# Mutating a nanobody against the hydrogenase maturation factor HypA

The starting design is a nanobody that lays its CDR3 along a strand of archaeal HypA, beside a helix. All structures and binding outcomes here are model predictions, with no assay behind them.

Target: MHDAVIAKSILRDLEQYGSIKKAYLEIGELFGIEPDHLLEHLKEVSDIEFDVVQSKSEVICKDCKFKGQANITMRMHDFVLYDCPKCGSSVEVIKGDKIIIVKVEK

Starting nanobody: EVQLVESGGGLVQPGGSLRLSCTASGMTNSIDSMGWYRQAPGNQRELAATIYSSGRTDYADSVKGRFTISRDKNTVYLQMNSLKPEDTAVYYCHLLLPLSPLILRSYWGQGTQVTVSS

In silico complex, binder last:
Amino acid sequence: MHDAVIAKSILRDLEQYGSIKKAYLEIGELFGIEPDHLLEHLKEVSDIEFDVVQSKSEVICKDCKFKGQANITMRMHDFVLYDCPKCGSSVEVIKGDKIIIVKVEK
Amino acid sequence: EVQLVESGGGLVQPGGSLRLSCTASGMTNSIDSMGWYRQAPGNQRELAATIYSSGRTDYADSVKGRFTISRDKNTVYLQMNSLKPEDTAVYYCHLLLPLSPLILRSYWGQGTQVTVSS
């Protein structure tokens, strides 16, 4: 998914809060956008100040029952490949694959 | 407007129990998760317990076996047993709502003080 499309989706979702001056975002490490790239796009299309940080993932391995942070095997422009750090099998994501609007300031 | 109403904090002796409750209202979407974070003076806010819409629960290692989180619709409860002085903190209700398929919104209660002192 393109960074510009994600930036516009964030701004659309923020519209429900009315006029805001600052928003705090967490980007899951398994989401396919780097924080600096997202921030760059947000600045191009909005006067809102953004604080953007990356957050750790939590996954559960269906094979070995590992629960913890995913093993990231590749990060490209707009996708992330990951697996279980213990056995290398695919994992169920509990958190870290979405963007969270943590706080807004008006 | 989303609102969180917390109750149940207080002062208790070591080994005692407290039950926190938090009711969420004003949501337009299904709740992703509700839970409790805590913050002691000089520390960062940390997870104590979360319950997901699936019913799955997560606990910080420091509270496992002593705290039990449960949910009845839009109200989350935290039963805190065998309380220790180290559990002293402000406890914040946390609500996570989906706004869109990829974007969630976090909401916080005002916090309730829990003090465990001998």
């Amino acid at each position: 998914m393109h960074d510009a499309v994600i930036a516009k989706s964030i701004l659309r979702d923020l519209e429900q809060y009315g006029s805001i001056k600052k928003a705090y975002l967490e980007i899951g490490e398994l989401f396919g956008i780097e924080p600096d790239h997202l921030l760059e796009h947000l600045k191009e299309v909005s006067d809102i100040e953004f604080d953007v940080v990356q957050s750790k993932s939590e996954v559960i391995c269906k094979d070995c029952k590992f629960k913890g942070q995913a093993n990231i095997t590749m990060r490209m422009h707009d996708f992330v490949l990951y697996d279980c750090p213990k056995c290398g099998s695919s994992v169920e994501v509990i958190k870290g694959d979405k963007i969270i609007i943590v706080k807004v300031e008006k | 407007e989303v609102q969180l109403v917390e109750s149940g904090g207080g002062l208790v002796q070591p080994g005692g129990s407290l039950r926190l409750s938090c009711t969420a209202s004003g949501m337009t979407n299904s709740i992703d998760s509700m839970g409790w974070y805590r913050q002691a003076p000089g520390n960062q806010r940390e997870l104590a317990a979360t319950i997901y819409s699936s019913g799955r629960t997560d606990y910080a290692d420091s509270v496992k076996g002593r705290f039990t989180i449960s949910r009845d619709k839009n109200t989350v409860y935290l039963q805190m047993n065998s309380l220790k002085p180290e559990d002293t903190a402000v406890y914040y209700c946390h609500l996570l709502l989906p706004l869109s398929p990829l974007i969630l919104r976090s909401y916080w209660g005002q916090g309730t003080q829990v003090t465990v002192s001998s």

Residues are numbered sequentially along each chain, without an antibody numbering scheme. Binder Leu102, Leu104 and Ser106 form backbone hydrogen bonds with the target strand at Ile99 and Ile101. Binder Leu99, Ser100, Ile103, Arg105 and Tyr107 reach the helix, while CDR2 lies near target Lys67 and Ile94. Each mutant is made from, and compared with, the incumbent, the best design so far.

## p.Ile103Ala

This mutation is predicted to impair binding severely. Binder Ile103, in CDR3, packs against target Ser9, Ile10 and Ile101, bridging helix and strand. With alanine, the model cannot place the nanobody confidently, probably because a methyl group leaves this largely nonpolar space unfilled.

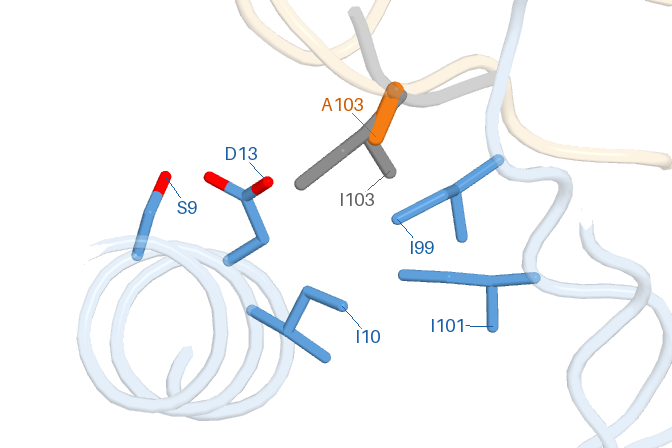
p.Ile103Ala near target Ser9, Ile10 and Ile101, with the old side chain gray, the new one orange and target residues blue. Each close-up shows one of several predicted models, with close polar atoms joined by dashes; a bond that most other predictions lack is treated as absent in the text.

## p.Ser106Phe

The mutant is predicted to be very harmful. Binder Ser106 pairs its backbone with target Ile101 and rests against Val102. Phenylalanine yields no reliable pose, so the cause is uncertain, but a rigid ring may fit poorly beside the paired strands.

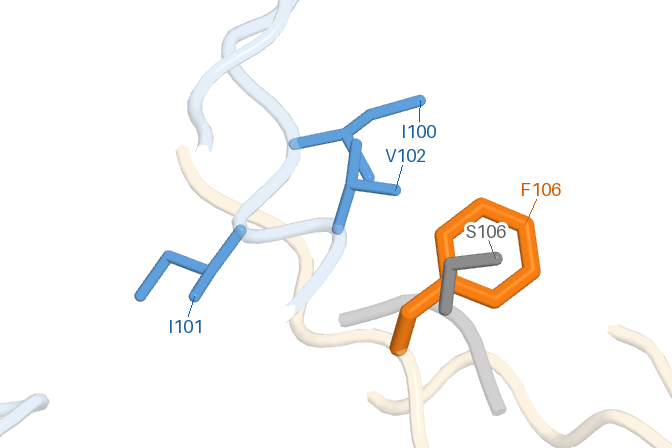
p.Ser106Phe beside target Ile100, Ile101 and Val102.

## p.Leu104Phe

Phenylalanine here is predicted to improve binding, and the mutant becomes the incumbent. The CDR3 residue keeps its backbone bonds to target Ile99 and Ile101 and its packing on Lys98, but leaves Ile100. Binder Leu96 gains target Lys98 and binder Ile103 gains target Ile99, while binder Arg56 and Leu102 lose packing. These mixed shifts offer no clear explanation.

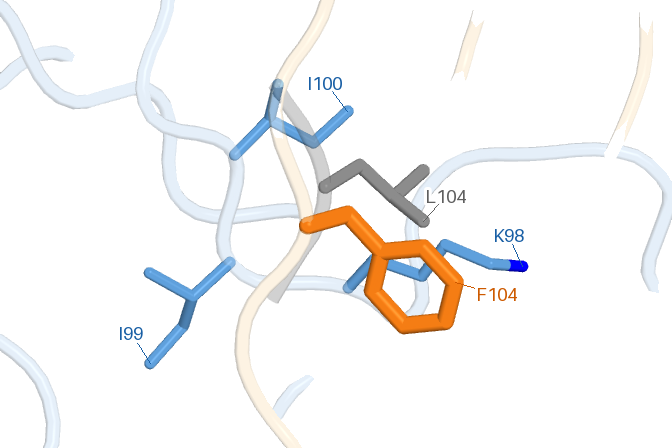
p.Leu104Phe with target Lys98, Ile99 and Ile100.

## p.Asn29His + p.Ser106Glu

The pair is predicted to be helpful, and both mutations carry forward. In CDR1, binder Asn29 has no stable contact and histidine only grazes target Gln16. Binder Glu106 keeps the backbone bond to target Ile101 and packs on Ile100 and Val102, despite the like charge of target Glu26 nearby. Its flexible chain may fit where a ring does not, though neither mutation is tested alone.

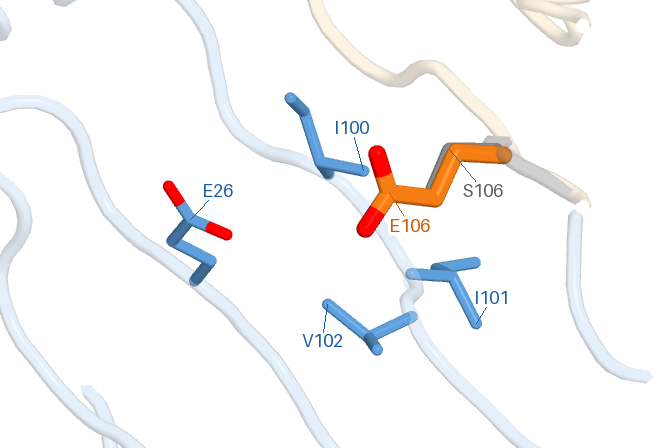
p.Ser106Glu among target Glu26, Ile100, Ile101 and Val102.

## p.Leu102His

Binding is predicted to improve, making this the new incumbent. Like leucine, binder His102 packs on target Phe31 and bonds through its backbone to Ile99. The unchanged contacts leave the gain unexplained, although a polar ring might suit this spot beside a target loop.

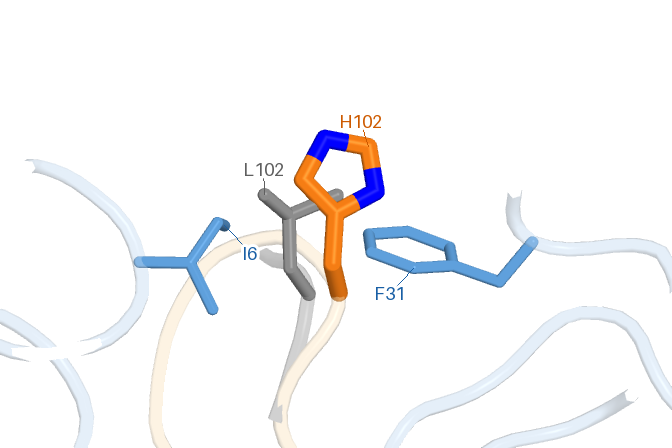
p.Leu102His next to target Ile6 and Phe31.

## p.Leu96Met + p.Leu99Arg

These CDR3 mutations are predicted to impair binding greatly, and are dropped. Binder Met96 keeps leucine's contact with target Ile100 but loses Lys98. Binder Arg99 still lies against target Asp13 and adds a hydrogen bond to Gln16. The new polar contact may not repay the loss of compact leucine packing, but either mutation could be responsible.

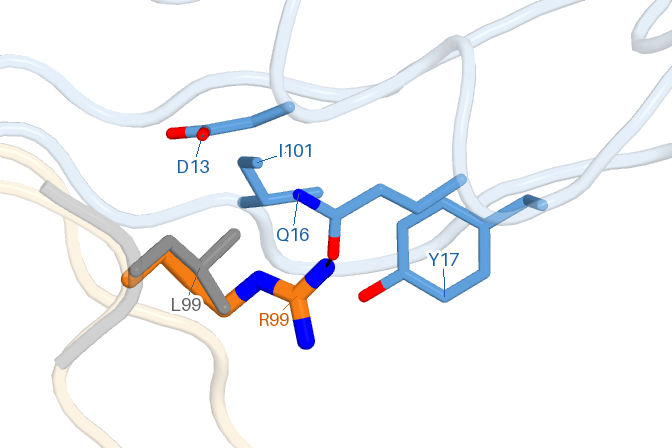
p.Leu99Arg near target Asp13, Gln16, Tyr17 and Ile101.

## p.Thr28Glu + p.Tyr59Asp

The two are predicted to be harmless, with no real gain, so the incumbent stays. Binder position 28 in CDR1 only brushes target Gln16, before and after, as does position 59 in CDR2 with target Lys67. Both probably lie too far out for an added charge to matter.

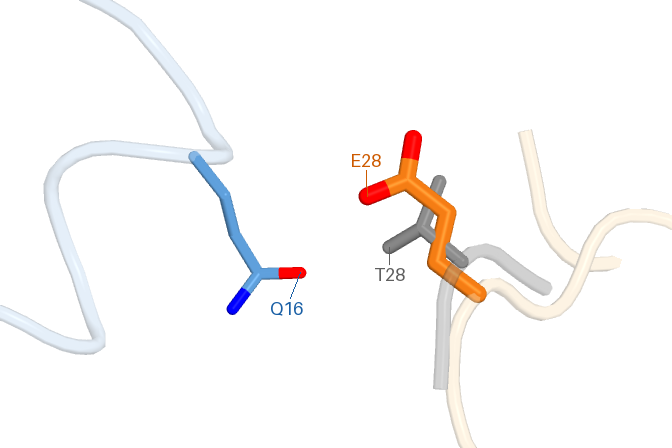
p.Thr28Glu and target Gln16.

## p.Asp58Gln + p.Leu99His

This combination is predicted to be strongly harmful and is set aside. In CDR2, binder Asp58 only skims target Ile94, whereas glutamine hydrogen-bonds to Glu92. Binder His99 keeps leucine's contact with target Asp13, packs on Tyr17 and hydrogen-bonds to Gln16 and Tyr17. Meanwhile, binder Leu96 loses target Ile100. Again, new hydrogen bonds do not rescue a mutant lacking Leu99, perhaps because burying polar groups costs them their bonds to water.

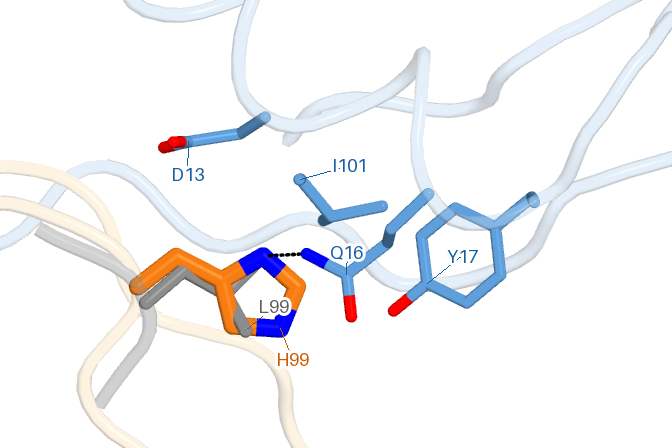
p.Leu99His near target Asp13, Gln16, Tyr17 and Ile101.

## p.Pro98Ala + p.Phe104Leu

Together these are predicted to improve binding, and the mutant takes over as incumbent. Binder position 98 has no lasting target contact as either residue. Restored Leu104 regains target Ile100 and keeps its backbone bonds, while binder Glu106 moves away from target Glu26 and Ile100, and binder Arg105 hydrogen-bonds to target Tyr17. Removing proline may let CDR3 settle differently. Since phenylalanine was favored earlier, leucine cannot be assumed to supply the gain.

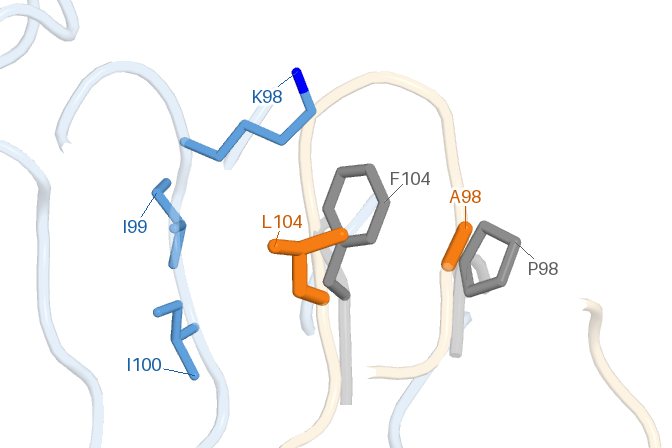
p.Phe104Leu and p.Pro98Ala with target Lys98, Ile99 and Ile100.

## p.Arg105Tyr + p.Glu106Ile

A large impairment of binding is predicted, and the incumbent holds. Binder Arg105 packs on target Ile101 and hydrogen-bonds to Tyr17 and the Val102 backbone. Tyrosine packs on target Tyr17, Ile101 and Val104 but makes neither bond. Binder Ile106 retains its backbone pairing and adds packing on target Ile100 and Val102. Losing arginine's polar anchors is a plausible cause, though isoleucine may contribute.

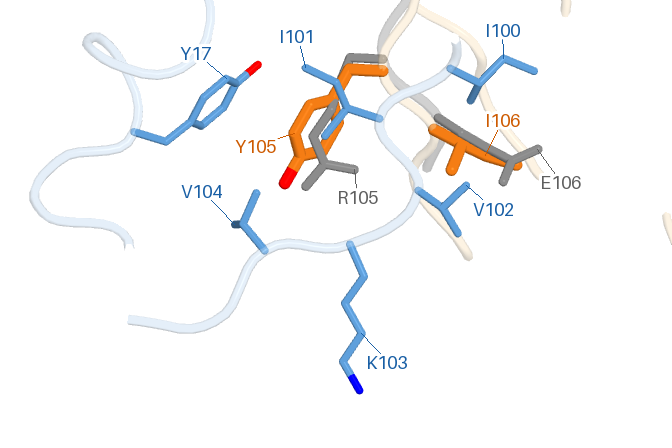
p.Arg105Tyr and p.Glu106Ile beside target Tyr17 and the strand from Ile100 to Val104.

## p.Tyr52Pro + p.His102Phe

Predicted binding is essentially unchanged, and neither mutation is kept. Proline removes binder Tyr52's faint CDR2 contact with target Ile94. Binder Phe102 keeps target Phe31 and the backbone bond to Ile99, trading Met1 for Ile6 and Ser9. The site seems to accept either ring.

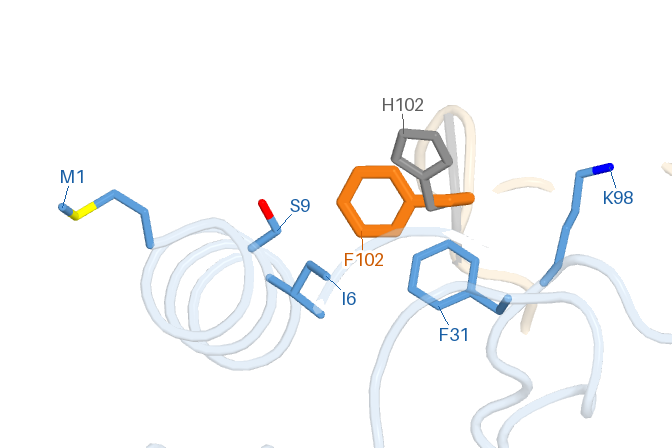
p.His102Phe among target Met1, Ile6, Ser9, Phe31 and Lys98.

## p.His29Lys + p.Tyr52Met

This mutant is predicted to be neutral and does not displace the incumbent. Binder Lys29 loses histidine's glancing contact with target Gln16, and binder Met52 grazes target Ile94 just as tyrosine does. Neither position appears to carry much of the interface.

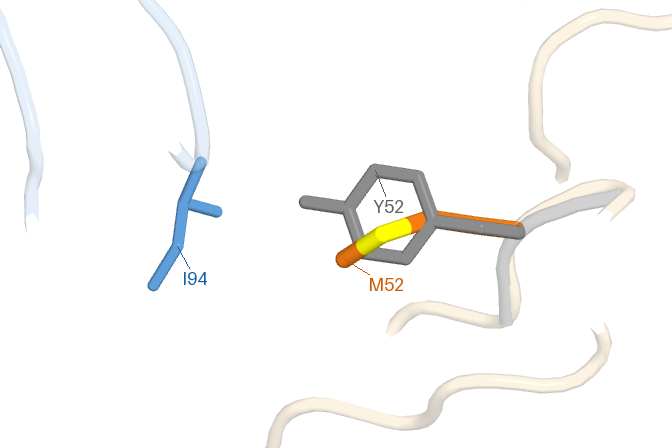
p.Tyr52Met and target Ile94.

## p.Leu99Gly + p.Ser100Lys

The mutations are predicted to impair binding sharply and are discarded. Glycine gives up most of binder Leu99's contact with target Asp13. Lysine loses binder Ser100's hydrogen bond to that same residue and brings a positive charge near target Arg12. Binder Arg105 also trades its bonds to target Tyr17 and Val102 for one to Gln16. The loop probably loses its hold on the helix.

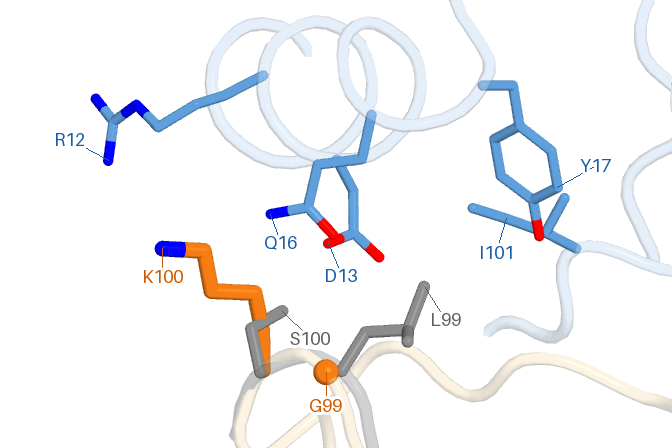
p.Leu99Gly and p.Ser100Lys near target Arg12, Asp13, Gln16 and Tyr17.

## p.Thr28Phe + p.Ser100Thr

The pair is predicted to be harmful, so the incumbent remains. Binder Phe28 loses threonine's marginal contact with target Gln16. Binder Thr100 only brushes target Ser9 and Asp13, without serine's hydrogen bond. That loss is the likelier cause, as an extra methyl group may turn the hydroxyl away, but the mutations are not separated.

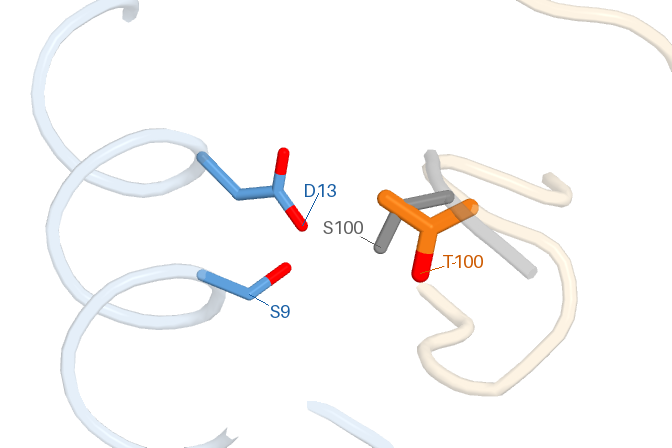
p.Ser100Thr beside target Ser9 and Asp13.

## p.Tyr52Leu

Leucine is predicted to be harmless but no better, and is not adopted. Binder position 52 loses its light touch on target Ile94, while binder Arg56 gains packing on target Glu92. The tyrosine ring appears dispensable.

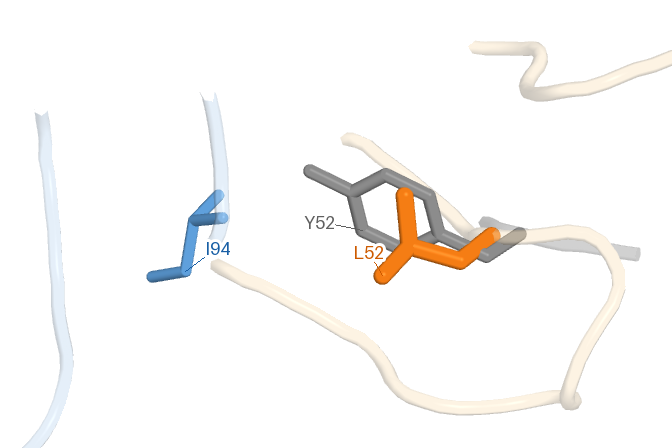
p.Tyr52Leu and target Ile94.

## p.His29Ser

Little change in binding is predicted, and the incumbent is retained. Serine drops binder His29's faint contact with target Gln16. This indifference hints that Glu106 drove the earlier gain it shared with His29, although the background has since changed.

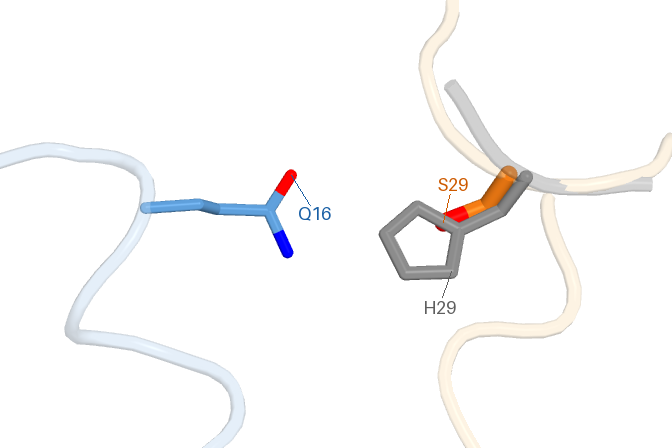
p.His29Ser and target Gln16.

## p.Ile103Trp

Tryptophan is predicted to impair binding and is not kept. Binder Trp103 still packs on target Ser9 and Ile10 and adds Ile6 and Ile99, but loses Ile101. It hydrogen-bonds to target Asp13, while binder Ser100 loses its own bond there. Taken with the alanine mutant, this suggests a space sized for a medium aliphatic side chain.

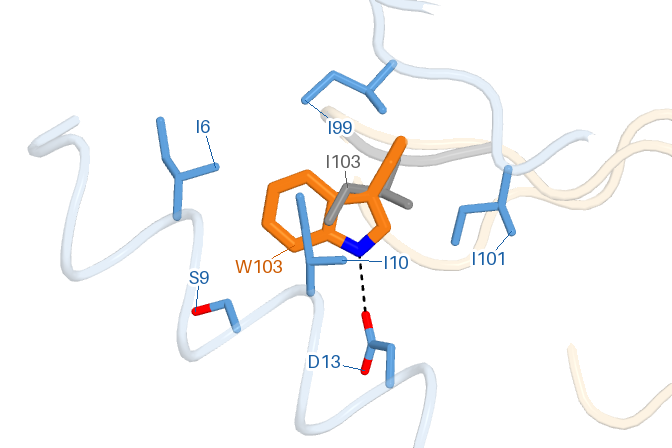
p.Ile103Trp among target Ile6, Ser9, Ile10, Asp13, Ile99 and Ile101.

## The final design and what HypA asks of a binder

The best design carries p.Asn29His + p.Pro98Ala + p.Leu102His + p.Ser106Glu, with position 104 back at leucine. It is predicted to bind far better than the starting nanobody, through a confidently modelled interface.

Final nanobody: EVQLVESGGGLVQPGGSLRLSCTASGMTHSIDSMGWYRQAPGNQRELAATIYSSGRTDYADSVKGRFTISRDKNTVYLQMNSLKPEDTAVYYCHLLLALSPHILREYWGQGTQVTVSS

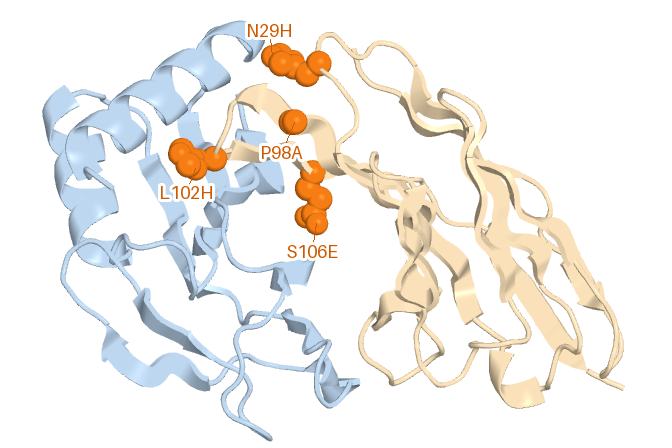
The final complex, with the target pale blue, the binder pale orange and side chains that differ from the start as orange spheres.

The predictions favor a CDR3 that pairs its backbone with target Ile99 and Ile101 through binder positions 102, 104 and 106. Histidine suits 102, against target Phe31, and phenylalanine appears acceptable too. Position 104 takes leucine or phenylalanine, depending on context, and flexible glutamate fits at 106. Isoleucine is preferred at 103, between helix and strand.

Mostly on the evidence of paired mutations, the predictions also favor keeping binder Leu96 on target Ile100, binder Leu99 and Ser100 on target Asp13, and binder Arg105 bonded to target Tyr17 and Val102. In CDR2, Arg56 and Asp58 form salt bridges with target Glu92 and Lys67 in the final model, though their value is not isolated. Binder positions 29 and 52 tolerate varied side chains.

The predictions argue against a much smaller or larger residue at binder position 103, phenylalanine at 106, a positive charge near target Arg12, and giving up the established contacts with the helix merely to add new ones.